# Reshaping a minibinder against a DUF4440 protein

The starting design is a helical minibinder of 63 residues that rests its first and third helices against a DUF4440 domain-containing protein from Actinomycetes.

Target sequence: MDTETGTRTHAADLEAIRAVVATVERSQQRKDPDAFLALFRPDAVWTTAHGKVLIGLDAISAFTRTVLPAADWSGQVTYEVAHVLFIRPDVAAVKIRQRYLAPDEESEGAPLYVMSRDDDGRWLLTAGQNTEVVES

Starting binder: SLRELMERYAREMLARDMRRAERYGTPEERETLRRFERLLDSGEATEADLRAMYAYLLRHIFR

Structure prediction before any mutation:
């Protein structure tokens, strides 16, 4: 019985969005470019925390394949979905809390992801803006 | 080559961080960034050196 179709639709979409973010987390922890890049629309746009603008999956891939496997950190990364704003039924702004934790170091990010659902029902990274949280 | 691209991206990130550190950084941060710059300029950075640079510089990207 489907008595709350709208609520059920959002619940399923929220679950799918969280699953994509969980995959981002694992790909970053494992330094796995293929797992990360598989989450993107071909026309996605991305901005790194250093302000490097990457337009399209080709640019995102070139950057990611170069830098992600090369980074030699050993801490734990976590990505928590802090909020999901549905702009349309198939388009969401997703606020993420990123954390990096190591024995003598920790840091936090607050990126914004825009995600969209494709014709197959998969939620994909469409835009991303990384942002460093500076303690005040 | 992959090595050349790694060095190029490292230089780009380093340049951004050095500009920020000039105005807002500590003496230690500025010295670390200058050491990275010298290492890249020397042509003798090992793969381990580049990976350590990336670990330092990328903390700002993944956040």
């Amino acid at each position: 019985m489907d008595t709350e179709t709208g609520t059920r639709t959002h619940a399923a979409d929220l679950e799918a969005i969280r699953a994509v973010v969980a995959t981002v987390e694992r790909s970053q922890q494992r330094k796995d470019p293929d797992a990360f890049l598989a989450l993107f629309r071909p026309d996605a746009v991305w901005t790194t925390a250093h302000g490097k603008v990457l337009i399209g999956l080709d640019a995102i891939s070139a950057f990611t394949r170069t830098v992600l496997p090369a980074a030699d950190w050993s801490g734990q990364v976590t990505y928590e979905v802090a909020h999901v704003l549905f702009i349309r039924p198939d388009v969401a702004a997703v606020k993420i809390r990123q954390r990096y934790l190591a024995p003598d170091e920790e840091s936090e990010g607050a990126p914004l992801y825009v995600m969209s659902r494709d014709d197959d029902g998969r939620w994909l990274l469409t835009a991303g803006q990384n942002t460093e949280v500076v303690e005040s | 080559s992959l090595r050349e691209l790694m060095e190029r991206y490292a230089r780009e990130m380093l340049a951004r961080d050095m500009r920020r550190a000039e105005r807002y950084g500590t003496p230690e941060e500025r010295e670390t960034l200058r050491r990275f710059e010298r290492l890249l300029d020397s042509g003798e950075a090992t793969e381990a050196d580049l990976r350590a640079m990336y670990a330092y510089l990328l903390r700002h990207i993944f956040r």

On the binder's first helix, Tyr9 lies against the target's Lys52, Phe63, Thr66 and Val67, and Glu12 forms a salt bridge to that lysine. Further along, Met13, Arg16 and Asp17 gather around the target's His50. The third helix covers target Val67 and Ala70 through Trp73, and also reaches Glu105 and Glu132.

All structures and binding effects here are computed, and none has been checked by experiment. Each design modifies the best one so far, called the template.

## Met6Gln + Leu58His

Binder Met6 touches target Thr66, while Leu58, on the third helix, meets target Val67 and Trp73. With both made polar, computed binding goes down. No reliable pose emerges. Lost hydrophobic packing is a plausible cause, though either change could be responsible.

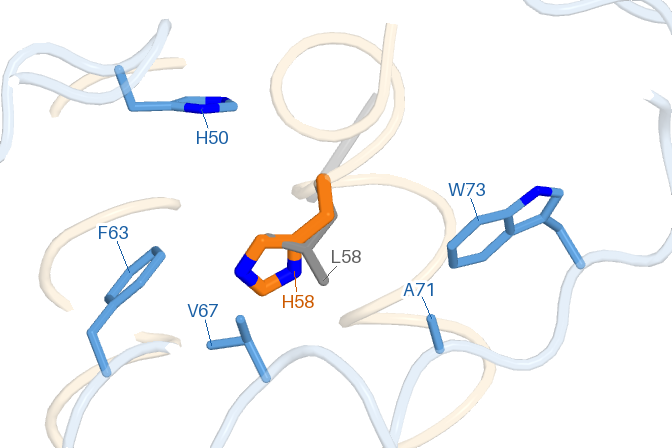
Leu58His near target Val67 and Trp73, with the old side chain gray, the new one orange and target residues blue. Here and below, any dashes link polar atoms that lie close in one sampled model; the description keeps to bonds found in a majority of the models.

## Leu5Arg + Arg16His

In the first helix, Leu5 rests on target Thr66, and Arg16 lies against target His50 and hydrogen-bonds to its backbone. This design ranks better and becomes the template. Arg5 now hydrogen-bonds to Thr66, while His16 keeps the packing without the backbone bond. A polar partner may suit the threonine's hydroxyl, but the two effects cannot be separated.

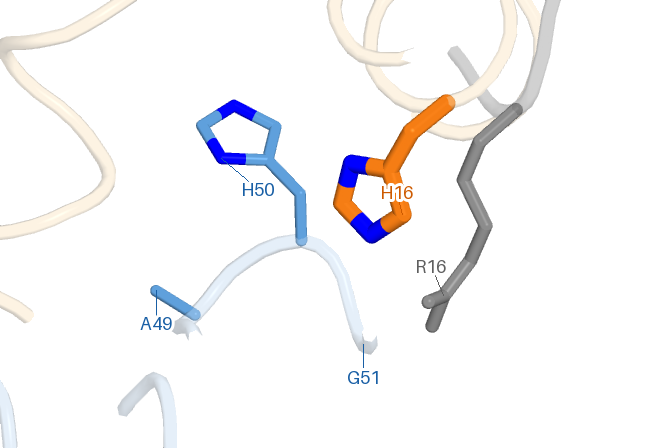
Arg16His beside target Ala49, His50 and Gly51.

## Asp17Val + Leu57Ala

Binder Asp17 and the backbone of Leu57 both hydrogen-bond to target His50. Predicted binding is essentially unchanged. Neither replacement holds a lasting contact, but binder Met13 reaches target Val67 and binder His16 bonds to target Glu132, which may compensate.

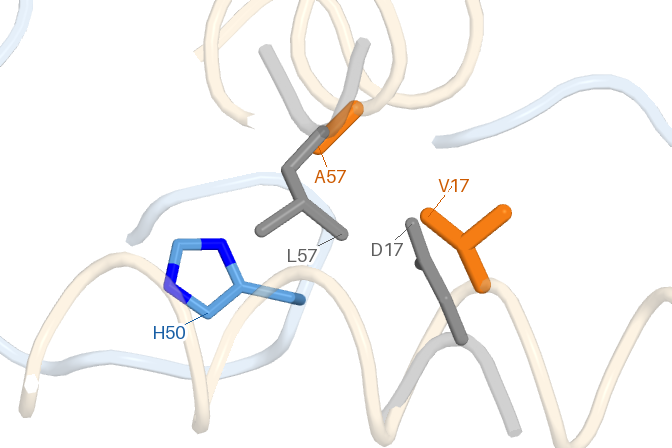
Leu57Ala and Asp17Val around target His50.

## Arg63Lys

Arg63 ends the binder's tail, where it contacts target Gln98, Ser107, Glu108, Thr131 and Glu132. Lysine ranks about the same. Its backbone bonds to target Asn130 instead, and neighboring binder residues pick up contacts, suggesting that the tail has several comparable arrangements.

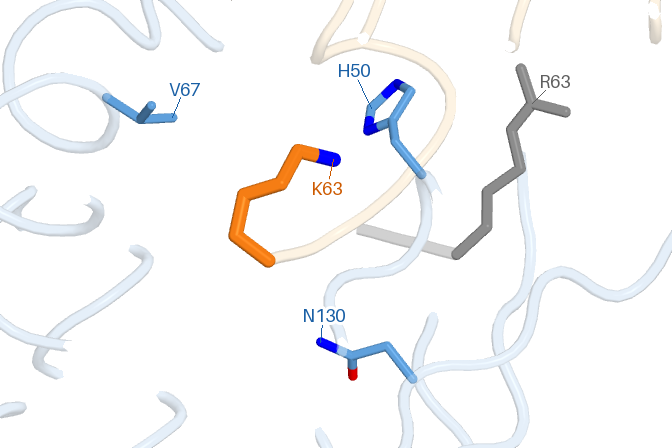
Arg63Lys near target His50, Val67 and Asn130, with the old binder laid onto the new pose.

## Tyr9Gln + Arg63Lys

The same tail change now accompanies replacement of binder Tyr9, whose ring covers target Lys52, Phe63, Thr66 and Val67. The pair is predicted to destabilize the complex, and the binder's placement becomes uncertain. Since Arg63Lys alone is neutral, losing the broad tyrosine side chain is the likelier cause.

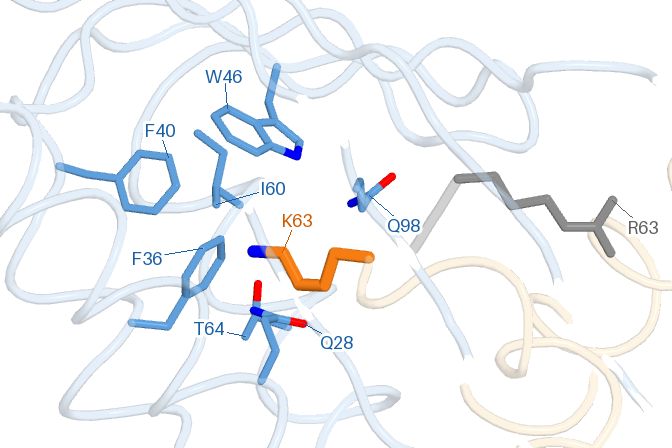
Arg63Lys near target Gln28, Trp46 and Gln98, with the variant laid onto the earlier pose.

## Met13Gln + Arg63Leu

Binder Met13 leans on target His50, and Arg63 reaches the target's Ser107 region. Computed binding falls sharply. Without a dependable pose, contacts cannot explain the drop, though glutamine may be a poor substitute for methionine's nonpolar surface against the histidine ring.

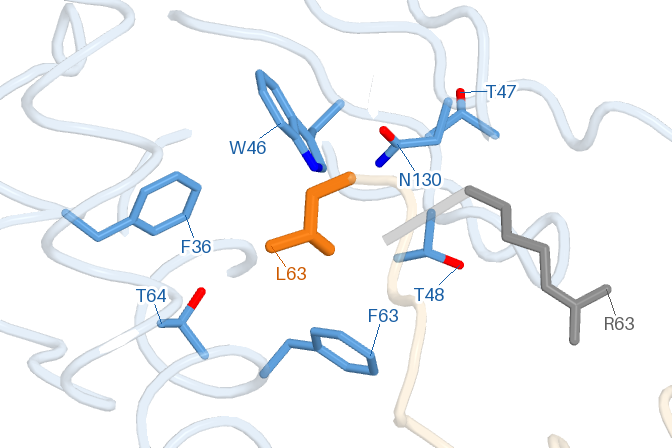
Arg63Leu near target Phe36, Trp46 and Phe63, with the variant placed in the earlier pose.

## Tyr24Thr + Phe62Arg

Tyr24, in the first helix, has no consistent target contact, while Phe62 in the tail touches target Gln28, Val77, Gln98 and Tyr100. The ranking hardly moves. Thr24 also stays unengaged, and Arg62 settles by target Ala49 and His50, where a salt bridge to Glu132 perhaps offsets the lost aromatic packing.

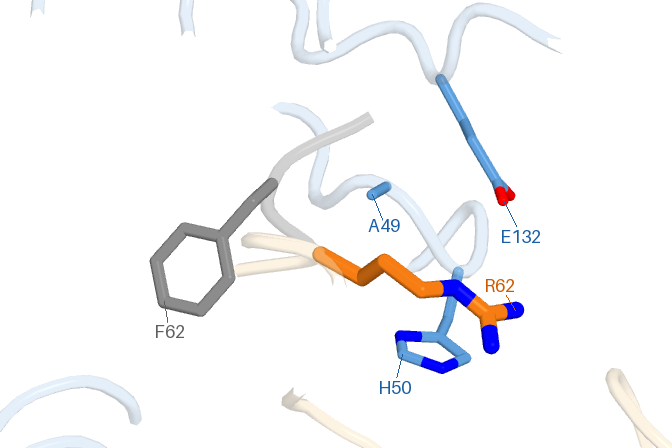
Phe62Arg with target Ala49, His50 and Glu132, the old binder overlaid on the new pose.

## Met13His + Tyr54Phe

Binder Met13 contacts target His50, and Tyr54, on the third helix, covers target Val67 and Ala70. This design is predicted to bind more weakly and has no well-defined pose. A second setback with a polar residue at position 13 casts suspicion there, without clearing Phe54.

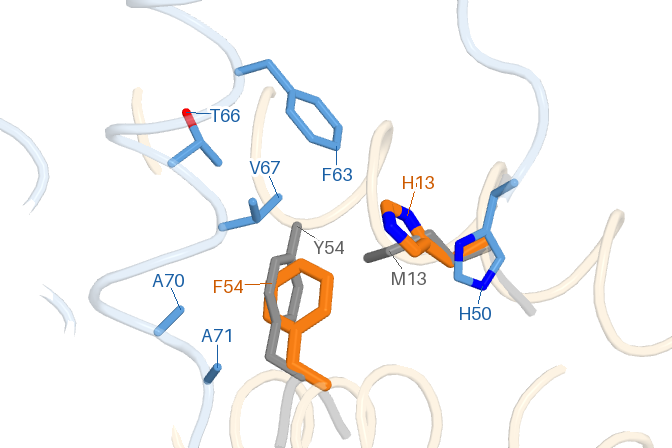
Tyr54Phe and Met13His near target His50, Val67 and Ala70.

## Asp17Phe + Phe62Pro

Binder Asp17 bonds to target His50, and Phe62 sits against the target patch around Gln98 and Tyr100. Predicted binding holds steady. Phe17 only grazes target Glu132, Pro62 just brushes Gln98, and binder Leu57 loses its bond to His50. Those original contacts seem dispensable in this template.

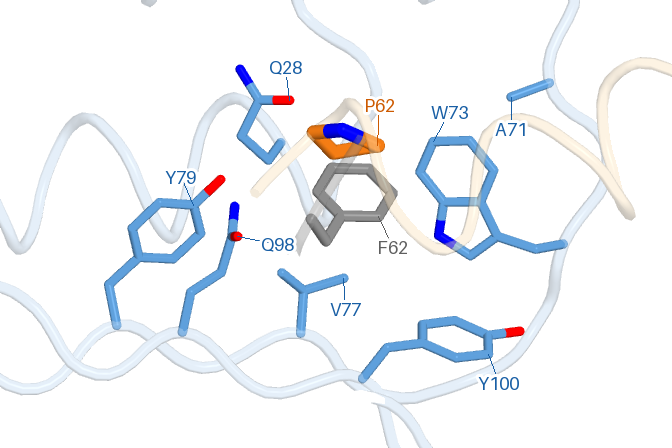
Phe62Pro near target Gln28, Val77, Gln98 and Tyr100.

## Leu57Met + Arg63Asn

Binder Leu57 bonds through its backbone to target His50, while Arg63 hydrogen-bonds to target Ser107. The design ranks level with the template. Met57 keeps its bond, as a backbone interaction readily can, and Asn63 finds target Trp46 and Tyr113, again suggesting an adaptable tail.

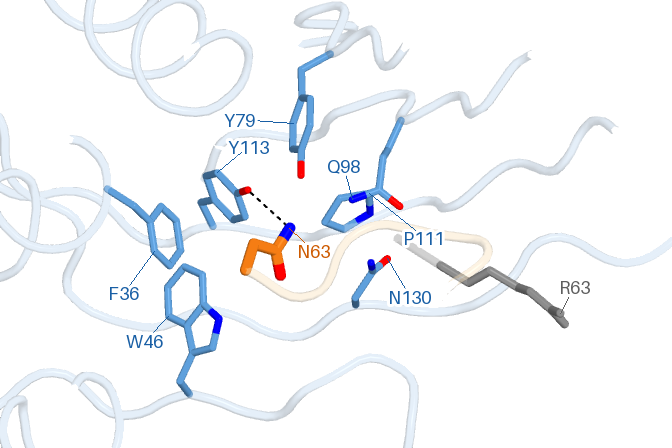
Arg63Asn near target Trp46 and Tyr113, with the old binder superimposed on the new pose.

## Leu2Asp + Arg59Phe

Leu2, at the start of the first helix, touches target Thr66. On the third, Arg59 lies against target Tyr100 and forms a salt bridge with Glu105. Predicted binding is reduced. Asp2 makes no stable contact, and Phe59 meets target Trp73, Tyr100 and Ser107 but cannot pair with the glutamate's charge. Losing either the bridge or the Thr66 packing could account for the decline.

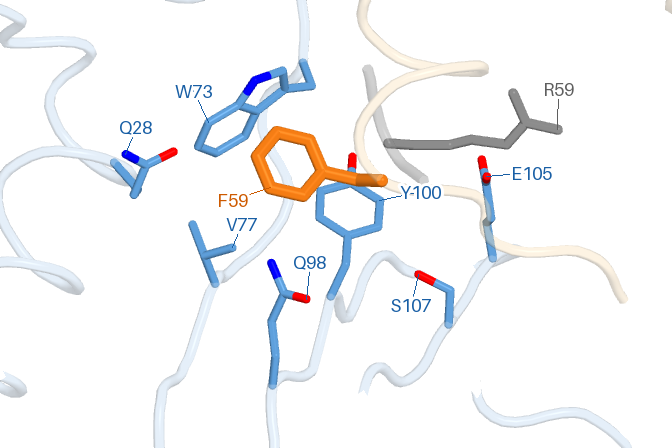
Arg59Phe among target Trp73, Tyr100, Glu105 and Ser107.

## Arg20Met + Arg63Ile

Arg20, in the first helix, forms a salt bridge with target Glu132, which binder Arg63 also touches. Computed binding stays about where it was. Met20 scarcely reaches the target, while Ile63 nestles against target Phe36, Phe63, Val67 and Leu68. New hydrophobic packing may balance the lost polar contacts.

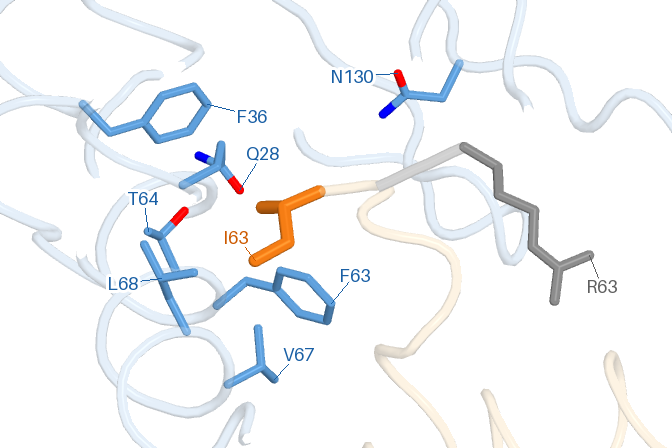
Arg63Ile with target Phe36, Phe63, Val67 and Leu68, the old binder laid onto the new pose.

## Phe62Pro + Arg63Leu

Both of these tail residues bond through their backbones to target Gln98, among other contacts. Replacing them leaves predicted binding much the same. Pro62 touches target Gln28, Trp73 and Val77, and Leu63 lies against target Phe63, Thr64 and Leu68. Because leucine is tolerated here, Met13Gln looks the likelier source of the earlier sharp fall.

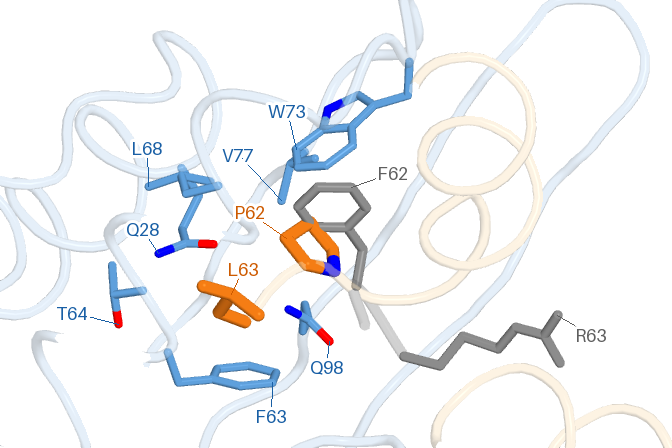
Arg63Leu and Phe62Pro near target Gln28, Phe63 and Trp73, with the old binder overlaid on the new pose.

## Leu2Tyr + Tyr54Ile

Binder Leu2 and Tyr54 touch the same target helix, the former at Thr66 and the latter at Val67 and Ala70. Computed binding goes up, and both changes enter the template. The new residues keep the same partners, while binder Ala55 loses touch with target Asp72. A closer fit is possible, but the contacts alone do not explain the gain.

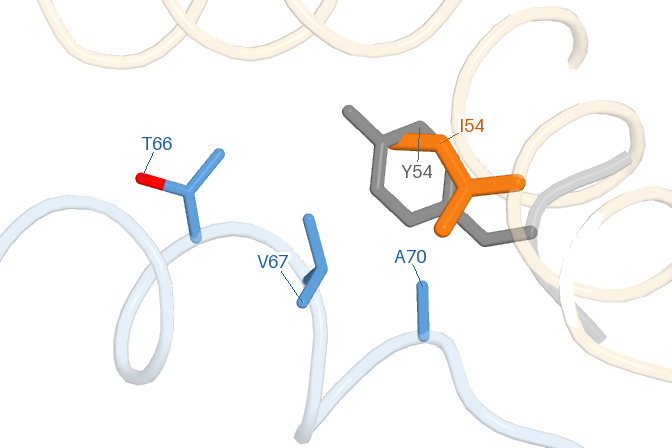
Tyr54Ile against target Thr66, Val67 and Ala70.

## Tyr9Phe + Leu58Phe

Binder Tyr9 still spans target Lys52, Phe63, Thr66 and Val67, and Leu58 now touches target Val67 and Ala71. The design ranks worse. Phe9 retains the tyrosine's partners, whereas Phe58 keeps Val67 and trades Ala71 for target His50 and Phe63. The cost could lie in the missing hydroxyl or in the extra bulk at position 58.

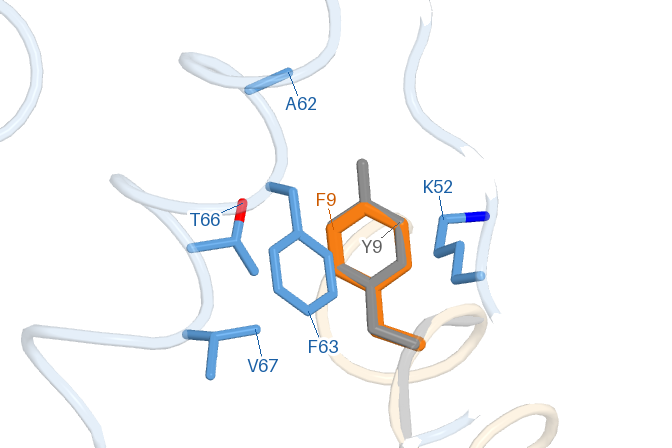
Tyr9Phe against target Lys52, Phe63, Thr66 and Val67.

## Leu57Ala + Arg63Ile

In the current template, the Leu57 backbone bonds to target His50, and Arg63 rests on target Phe63. These changes are predicted to stabilize the complex and are carried forward. Ala57 keeps the bond, and binder Asp17 regains its own to His50. Ile63 meets target Phe63, Val67 and Leu68, a nonpolar patch that plausibly suits it, and its backbone bonds to Asn130. Each change appeared earlier in a neutral pair, so the benefit seems to depend on context.

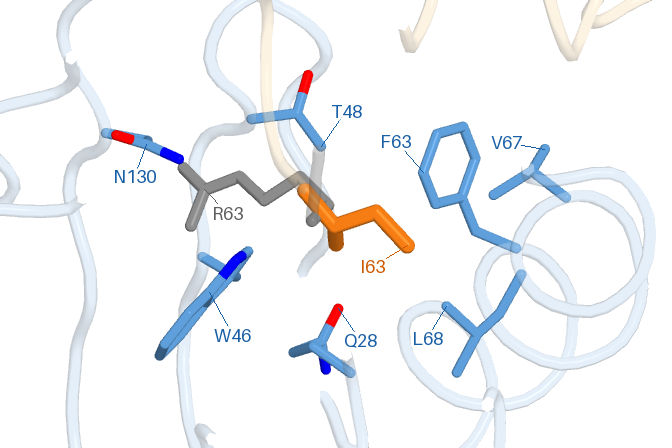
Arg63Ile near target Phe63, Val67, Leu68 and Asn130.

## Ile61Ala

Ile61, in the binder's tail, contacts target Ala49, His50 and Glu132. With alanine there, the design is predicted to bind more tightly, and the change is kept. Ala61 has the same neighbors, and binder His16 gains hydrogen bonds to Glu132 and the backbones of Ala49 and His50, although binder Ala57 loses its bond. The smaller side chain probably gives His16 room to settle.

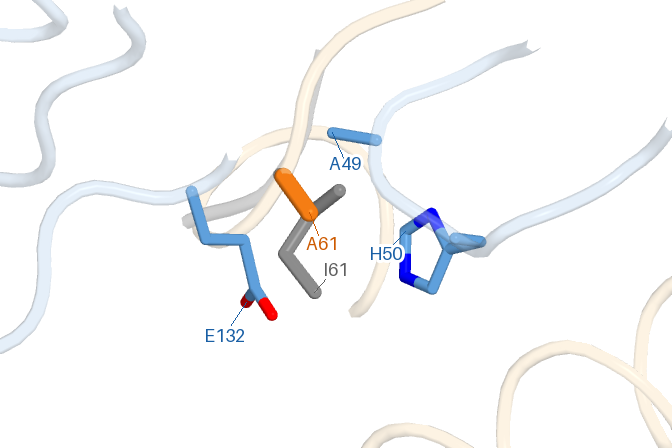
Ile61Ala beside target Ala49, His50 and Glu132.

## What this target wants

The best design combines Leu2Tyr + Leu5Arg + Arg16His + Tyr54Ile + Leu57Ala + Ile61Ala + Arg63Ile. It ranks far better than the start, and its interface is predicted with confidence.

Final binder: SYRERMERYAREMLAHDMRRAERYGTPEERETLRRFERLLDSGEATEADLRAMIAYALRHAFI

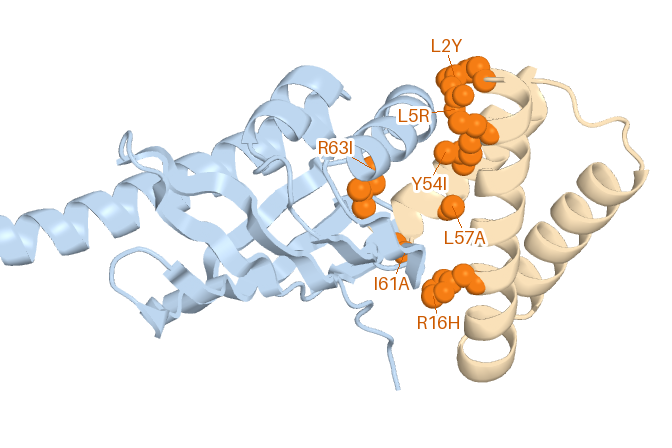
The final complex, with the target pale blue, the binder pale orange and side chains that differ from the start as orange spheres.

The predictions favor a largely nonpolar binder face over the target helix carrying Phe63, Thr66 and Val67. Binder Tyr9, Ile54, Leu58 and Ile63 supply it, with Tyr2 and a hydrogen-bonding Arg5 at its edge. Around target His50, they favor a nonpolar Met13, a hydrogen-bonding His16 and a small residue at binder position 61, the only gain traced to a single change. Complementary charges complete the modeled interface, with binder Glu12, Arg20 and Arg59 meeting target Lys52, Glu132 and Glu105, respectively.

Binder positions 17, 57, 62 and 63 appear to accept varied side chains. The predictions argue against polar replacements for Met13, substitutes for Tyr9, histidine or phenylalanine at 58, and an acidic residue at 2 combined with the loss of Arg59. These warnings all come from paired changes, so they are less certain for any one position.